The starting design was a 92-residue helical minibinder that laid its first helix across a patch of helix and strand on the glutamate uptake regulatory protein from Alphaproteobacteria. All structures here were computed, and each change in binding reflects how a structure prediction model scored that variant's interface, not a measurement.

Target sequence: MARKLDQTDRAILRILQKQGTPSQRELAEKVGLSQNACWRRLNALREDGVIAHDTVRLNASALGLTLTVFVLMRTRHHSREWFETFRKVVGSIPNIVDFYRIAGEYDYLLKVVACDMNDFDRVYQQIISKVELDAITSYMTMETLADNRDLPV

Starting binder sequence: GRLRRQANIEFAGMLVLWELLNGKSAEEILEAIREQVKVPFLREAAEAFVRANAEEADKLSKDPDANRKGVYRFYQGLMRILEEAEREEERQ

Predicted structure:
């Protein structure tokens, strides 16, 4: 059960989304708390699951991953068994960075990152060779206008 | 099968768009099509489209952001031609 966030909790979360890993001293100073009080709030936020993981955000362009393609898929198979097989195939492909089951004409949406069209085609062929699908279509991004923006708190 | 044919159409279209967005000239785009589009009727259709629209492709690739509507229209026209080529191939 998620507890209600107060203004101090929200200030902490805003800072963490922008700065990653400030020291406890730096964070406490910024939100006007003692280090012990800040530490207790952080632990509560982690325990409640509001803070999921400590990670770093990478620059995809700097890594040469300059191509992003959204792939929509439709299946005639809606069993748990088919889905578990599909999930394993998708999970084995590191280029697939987001994976959603969606409602509508298509059943799944993937976000695929790649370094060029040949790299994307390799991923595409891995999917269609290992999983039975009714339809699959791809939308190459022409421009990334915004992604991974801070969550509102 | 049908999924592979769809994949080939999309690959051809997205390859041309990718090259254009990366500043490649019409001549460089034609080289990429020749080297990377394996299905002959799609290669021929893509090459014909780029040749027929070479001046536009060159203009768009120099500054795609300044030519947003042109890039949109170019890609839509290209995809229509590739889809028509696939339908024509199936009728044979």
């Amino acid at each position: 059960m998620a507890r209600k966030l107060d203004q101090t909790d929200r200030a902490i979360l805003r800072i963490l989304q922008k700065q990653g890993t400030p020291s406890q001293r730096e964070l406490a100073e910024k939100v006007g708390l003692s280090q012990n009080a800040c530490w207790r709030r952080l632990n509560a936020l982690r325990e409640d699951g509001v803070i999921a993981h400590d990670t770093v955000r990478l620059n995809a362009s700097a890594l040469g991953l300059t191509l992003t393609v959204f792939v929509l898929m439709r299946t005639r198979h809606h069993s748990r068994e088919w889905f578990e097989t599909f999930r394993k195939v998708v999970g084995s492909i590191p280029n697939i960075v987001d994976f959603y089951r969606i409602a509508g004409e298509y059943d799944y949406l993937l976000k695929v990152v790649a370094c060029d069209m040949n790299d994307f085609d390799r991923v595409y062929q891995q999917i269609i060779s290992k999983v039975e699908l009714d339809a699959i279509t791809s939308y190459m991004t022409m421009e990334t206008l915004a992604d991974n923006r801070d969550l509102p708190v | 099968g049908r999924l592979r044919r769809q994949a080939n159409i999309e690959f051809a279209g997205m390859l041309v768009l990718w090259e254009l967005l990366n500043g490649k000239s019409a001549e460089e785009i034609l080289e990429a099509i020749r080297e990377q589009v394996k299905v002959p009727f799609l290669r021929e259709a893509a090459e014909a489209f780029v040749r027929a629209n070479a001046e536009e492709a060159d203009k768009l690739s120099k500054d795609p952001d300044a030519n947003r509507k042109g890039v949109y229209r170019f890609y839509q026209g290209l995809m229509r031609i590739l889809e028509e080529a696939e339908r024509e191939e199936e009728r044979q």

Binder residues F11, M14, L15, L17 and W18 covered a hydrophobic surface around target M117 and M140. Nearer the start of that helix, A7 rested on target Y124, E10 hydrogen-bonded to the target strand at T137 and S138, and R2 paired with target D134. Binder helices 2 and 4 added flanking contacts.

The first mutant was R4->Q + W18->Q. Binder R4 had hydrogen-bonded to target Q125, while W18 lay across target T66, L67, M117 and M140. Predicted affinity was essentially unchanged, so the starting design remained the current lead. Q4 kept the hydrogen bond, Q18 packed only against M140, and binder F11 picked up target N118. The pair alone could not show what each mutation contributed.

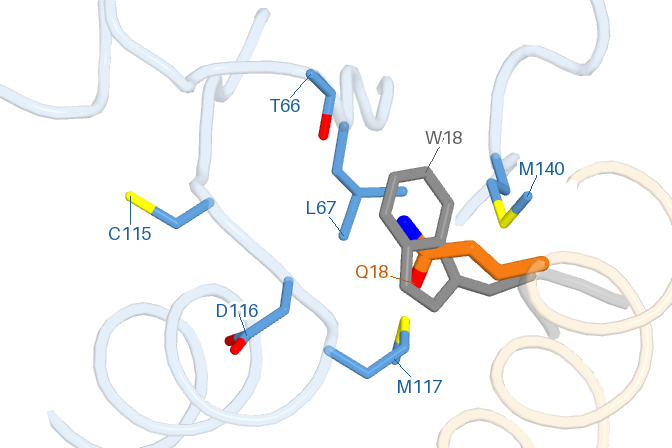
W18->Q is shown with the old side chain in gray, the new one in orange, and target residues including T66, L67, M117 and M140 in blue. Throughout, dashed lines are the polar contacts of just the one model drawn; only those that persist from model to model count as bonds in the text.

R4->L put a hydrophobic side chain in place of the arginine bonded to target Q125. The modelled interface was about as good as before. Leucine only grazed target Q125 and I128, and binder E10 lost its packing against target S138, suggesting that the arginine's hydrogen bond brought little net benefit.

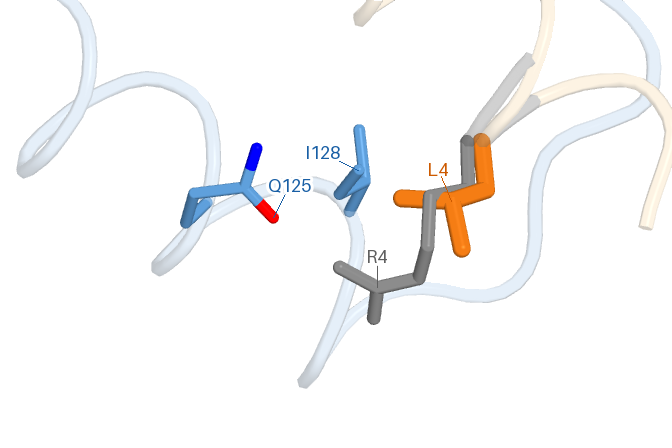
R4->L beside target Q125 and I128.

R4->K + L21->F shortened that same basic side chain and enlarged the helix 1 leucine resting on target M142. The predicted effect was neutral. K4 made slight contact with target Q125 and I128, F21 stayed on M142, and binder Y72 joined it there. More aromatic surface against this methionine brought no evident advantage in this combination.

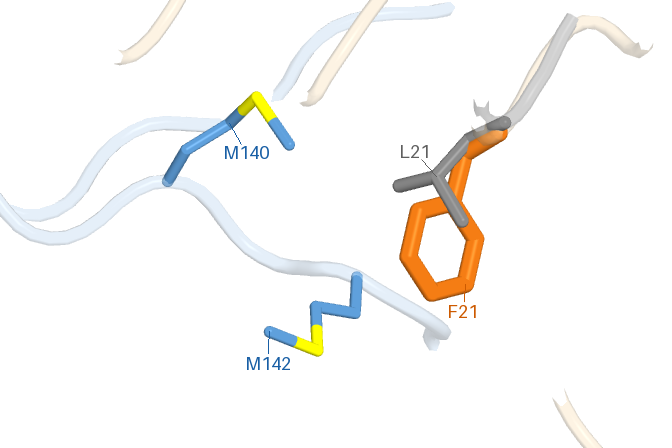
L21->F with target M140 and M142.

R4->Q was then made alone, again replacing the partner of target Q125. It was predicted to boost binding and became the current lead. Q4 merely brushed target Q125 and I128, so the contacts did not explain the gain. The comparison did suggest that W18->Q had cancelled this benefit in the first mutant, probably by giving up the broad packing of the tryptophan ring.

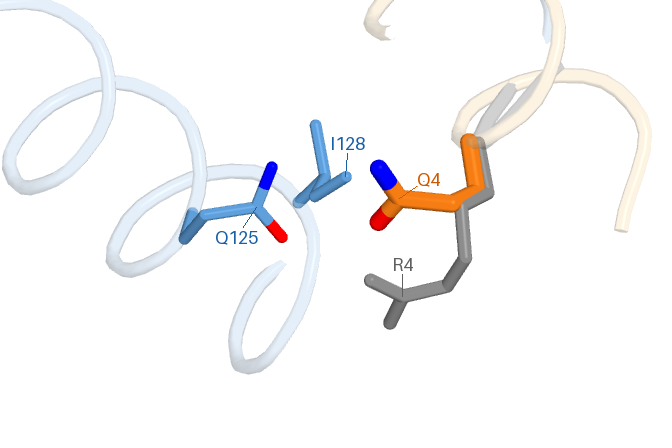
R4->Q next to target Q125 and I128.

Q4->T exchanged that glutamine, in light contact with target Q125 and I128, for a shorter, branched residue. The mutant was inferior by the score, and Q4 stayed. Threonine retained only a glancing contact with I128, and its lower helix propensity may have contributed.

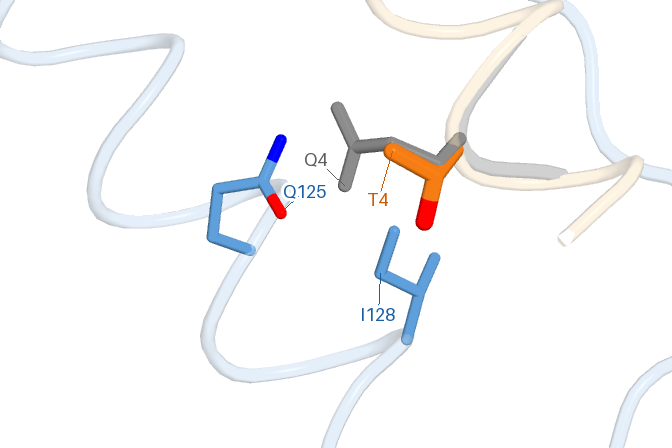
Q4->T near target Q125 and I128.

On helix 2, Q36->L replaced a glutamine that only just reached target N118 in the current lead. Predicted affinity was far lower. The binder could no longer be placed with confidence, so there were no new contacts to interpret, though leucine would be unable to hydrogen-bond to the asparagine.

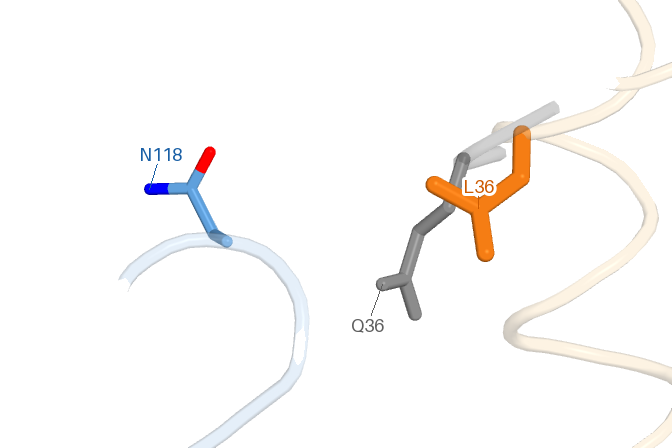
Q36->L with target N118.

Y72->Q changed a helix 4 tyrosine that had no consistent contact with the target. The modelled interface improved greatly, and this mutant, which also carried R4->Q, became the current lead. Q72 touched target M142 only lightly, too little to account for the gain. Perhaps a slimmer side chain let helix 4 settle more comfortably at this edge.

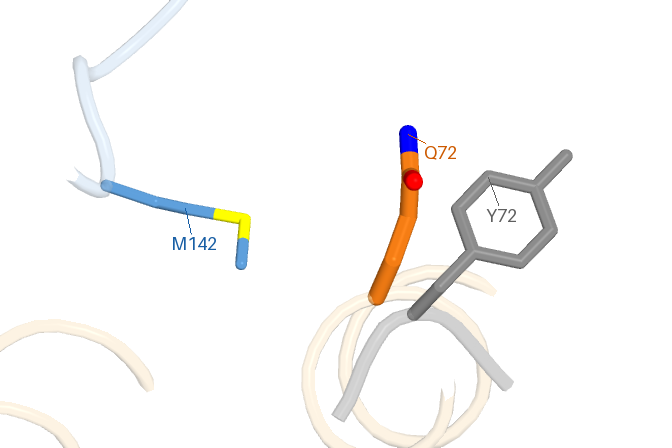
Y72->Q beside target M142.

L3->A trimmed a leucine near the start of helix 1 that sat against target I128, L133 and A135. The score hardly moved, and L3 was retained. Alanine kept only the contact with I128, implying that the rest of this packing was dispensable.

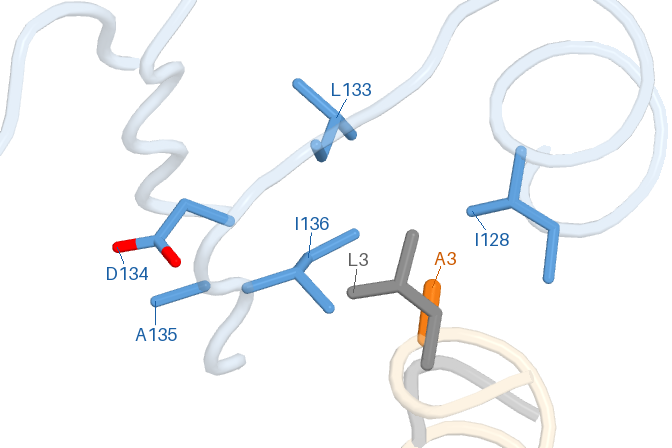
L3->A among target I128, L133, D134, A135 and I136.

L3->F enlarged the same leucine on target I128, L133 and A135. This was predicted to diminish binding sharply. Phenylalanine lay against target L133 and D134, having left I128 and A135. Since alanine was tolerated, the likely problem was a ring too bulky for the leucine's place.

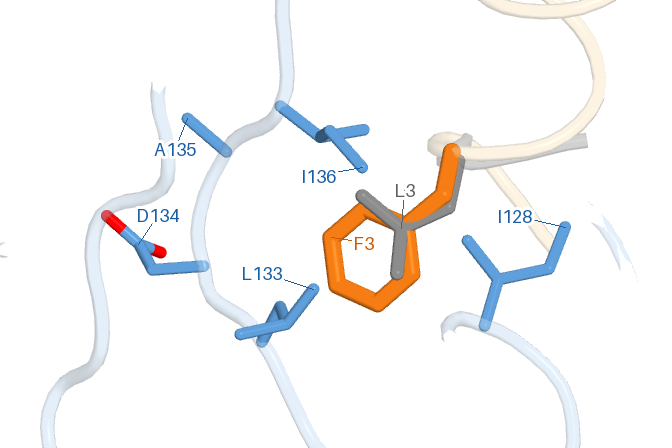
L3->F with target I128 and L133 through I136.

Q6->R + R68->P altered two helices at once. On helix 1, Q6 had skimmed target Y124, I136 and T137, and on helix 4, R68 had formed a salt bridge with target E143. The predicted effect was positive, and both mutations entered the current lead. R6 made the same faint contacts, P68 gave up the salt bridge and grazed target M142, and binder Q72 now packed against that methionine. Proline can suit the first turn of a helix and may have helped position helix 4, but neither mutation was tested alone.

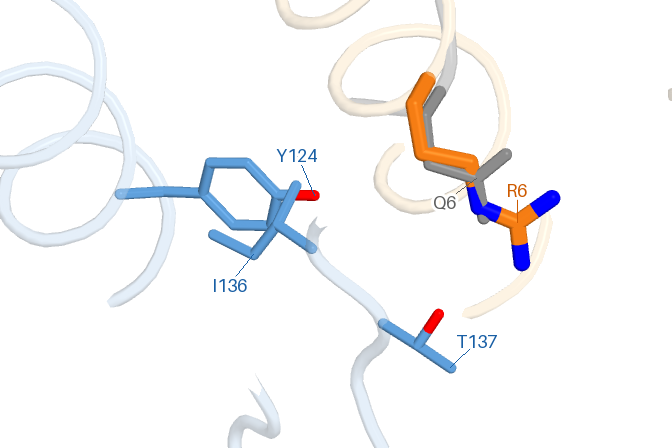
Q6->R alongside target Y124, I136 and T137.

M14->L + W18->Y changed the middle of the interface, where binder M14 contacted target M117, F120, S138 and M140, and W18 covered target T66, L67, D116, M117 and M140. Predicted affinity held level, and the pair was not carried forward. Both new residues stayed on the two methionines, although L14 lost F120 and S138, Y18 lost T66, and binder Q36 lost a hydrogen bond to target N118. Keeping a hydrophobic and an aromatic side chain here apparently sufficed.

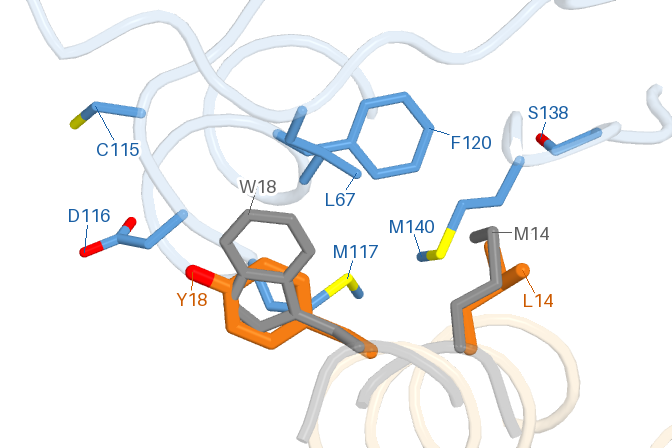
M14->L + W18->Y over target residues including L67, M117, F120 and M140.

Q36->S shortened the helix 2 glutamine, which in the current lead hydrogen-bonded to target N118. The mutant was far inferior by the score, and no reliable binding mode emerged. Taken with the leucine result, this suggested that the position needed both reach and polarity. The hydrogen bond alone was probably not the explanation, since the previous mutant had lost it without penalty.

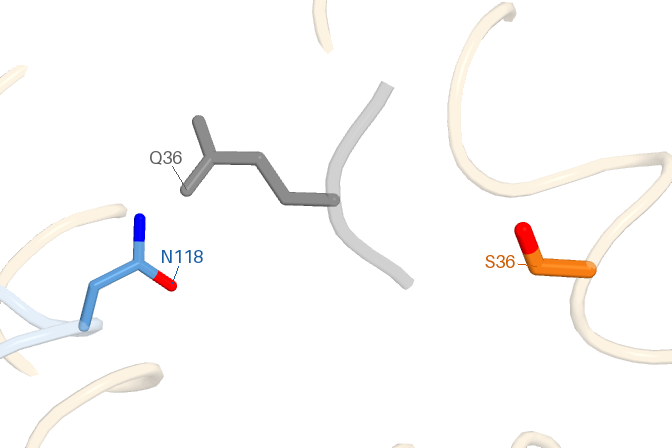
Q36->S, laid onto the earlier design's pose, with target N118.

In E10->G + L15->I, the original glutamate had hydrogen-bonded to target Y124 and S138, including the S138 backbone, and lain against T137, while the leucine rested on target M117. The modelled interface deteriorated severely. I15 still met M117, but G10 made no stable contact, and hydrogen bonds from binder R2 to the target D134 backbone and from binder Q36 to target N118 disappeared. Replacing a polar anchor with helix-destabilizing glycine seemed the likelier cause, though the two mutations were not separated.

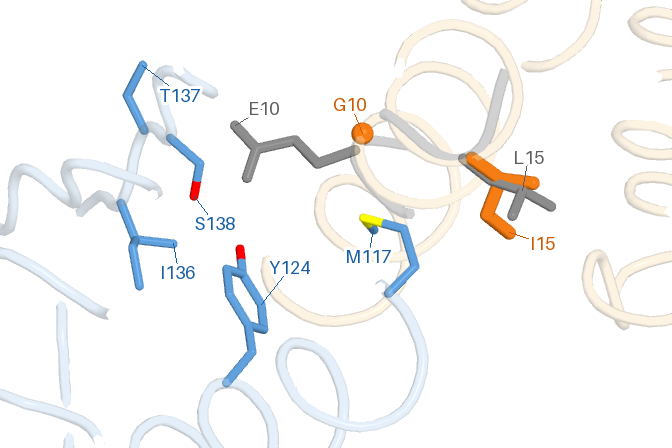
E10->G + L15->I with target M117, Y124, I136, T137 and S138.

R2->F removed the arginine that held target D134 through a salt bridge and a backbone hydrogen bond. There was no appreciable change in predicted binding, so R2 stayed. Phenylalanine leaned on D134 instead, while binder L3 slipped off target A135. The charge pair at this end of the helix therefore appeared replaceable.

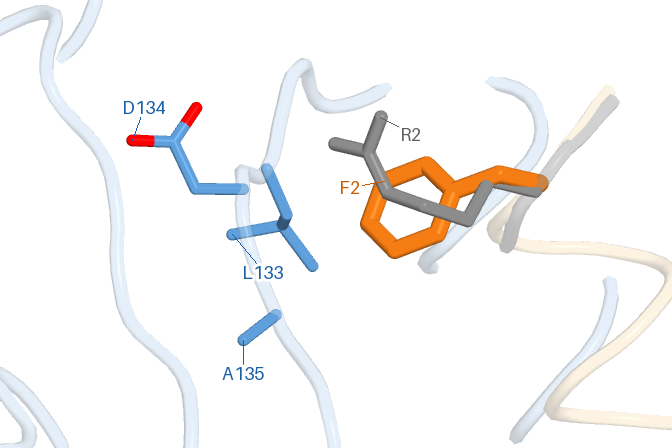
R2->F beside target L133, D134 and A135.

A7->E introduced a longer, acidic side chain where alanine sat against target Y124. The predicted effect was strongly negative. E7 still contacted Y124 but brought its charge close to target D121, and binder R2 lost its hydrogen bond to the target D134 backbone. Repulsion and crowding were both plausible causes.

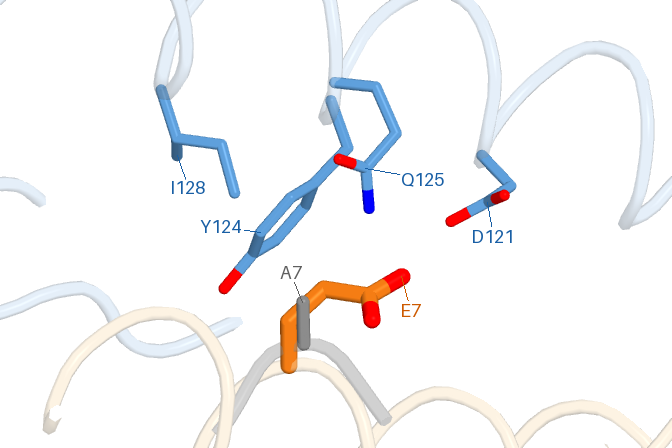
A7->E facing target D121, Y124, Q125 and I128.

A7->Q replaced the same alanine on target Y124 with an uncharged residue of glutamate's size. Predicted affinity was again much lower, and A7 was kept. Q7 stayed on Y124 and hydrogen-bonded to target D121, and binder Q4 gained a bond to target Q125, but binder E10 lost its bond to Y124. With both replacements faring poorly, size seemed to matter more than charge.

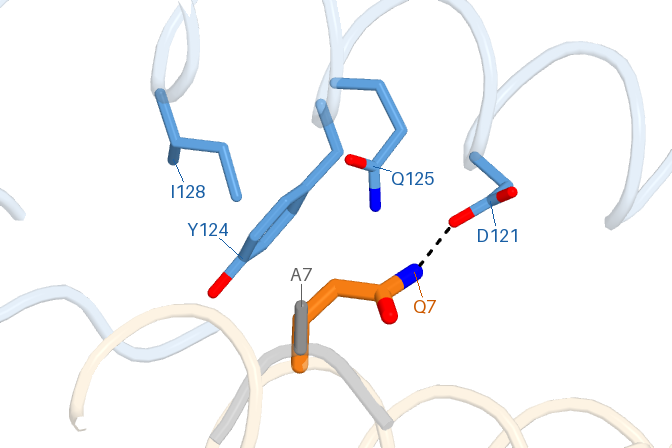
A7->Q with target D121, Y124, Q125 and I128.

The best design overall carried R4->Q + Q6->R + R68->P + Y72->Q. It was far superior to the start by the score, and its interface was predicted with confidence.

Final binder sequence: GRLQRRANIEFAGMLVLWELLNGKSAEEILEAIREQVKVPFLREAAEAFVRANAEEADKLSKDPDANPKGVQRFYQGLMRILEEAEREEERQ

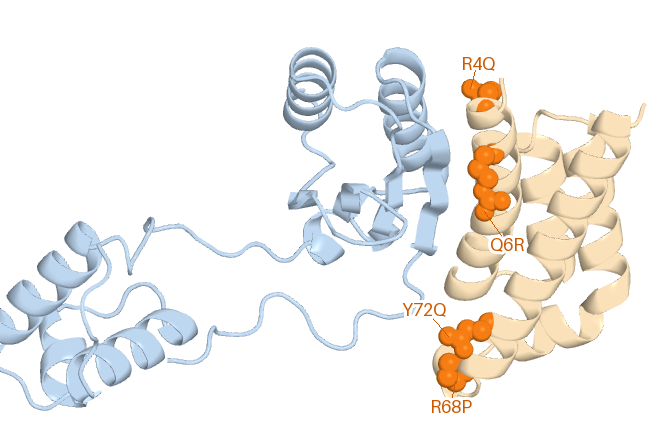
The whole final complex, with the target in pale blue, the binder in pale orange, and side chains that differ from the start as orange spheres.

For this target, the predictions favored a helix that covered target M117 and M140 with hydrophobic side chains, including methionine or leucine at binder position 14 and an aromatic ring at 18. Around that core they favored a small alanine at 7 against target Y124, a glutamate at 10 bonding to target Y124 and S138, and a glutamine at 36 facing target N118. At the edges they preferred glutamine at binder positions 4 and 72, along with R6 and P68 as a pair, while salt bridges to target D134 and E143 appeared optional. They argued against longer side chains at binder position 7, a bulky ring at 3, threonine at 4, leucine or serine at 36 and, probably, glycine at 10.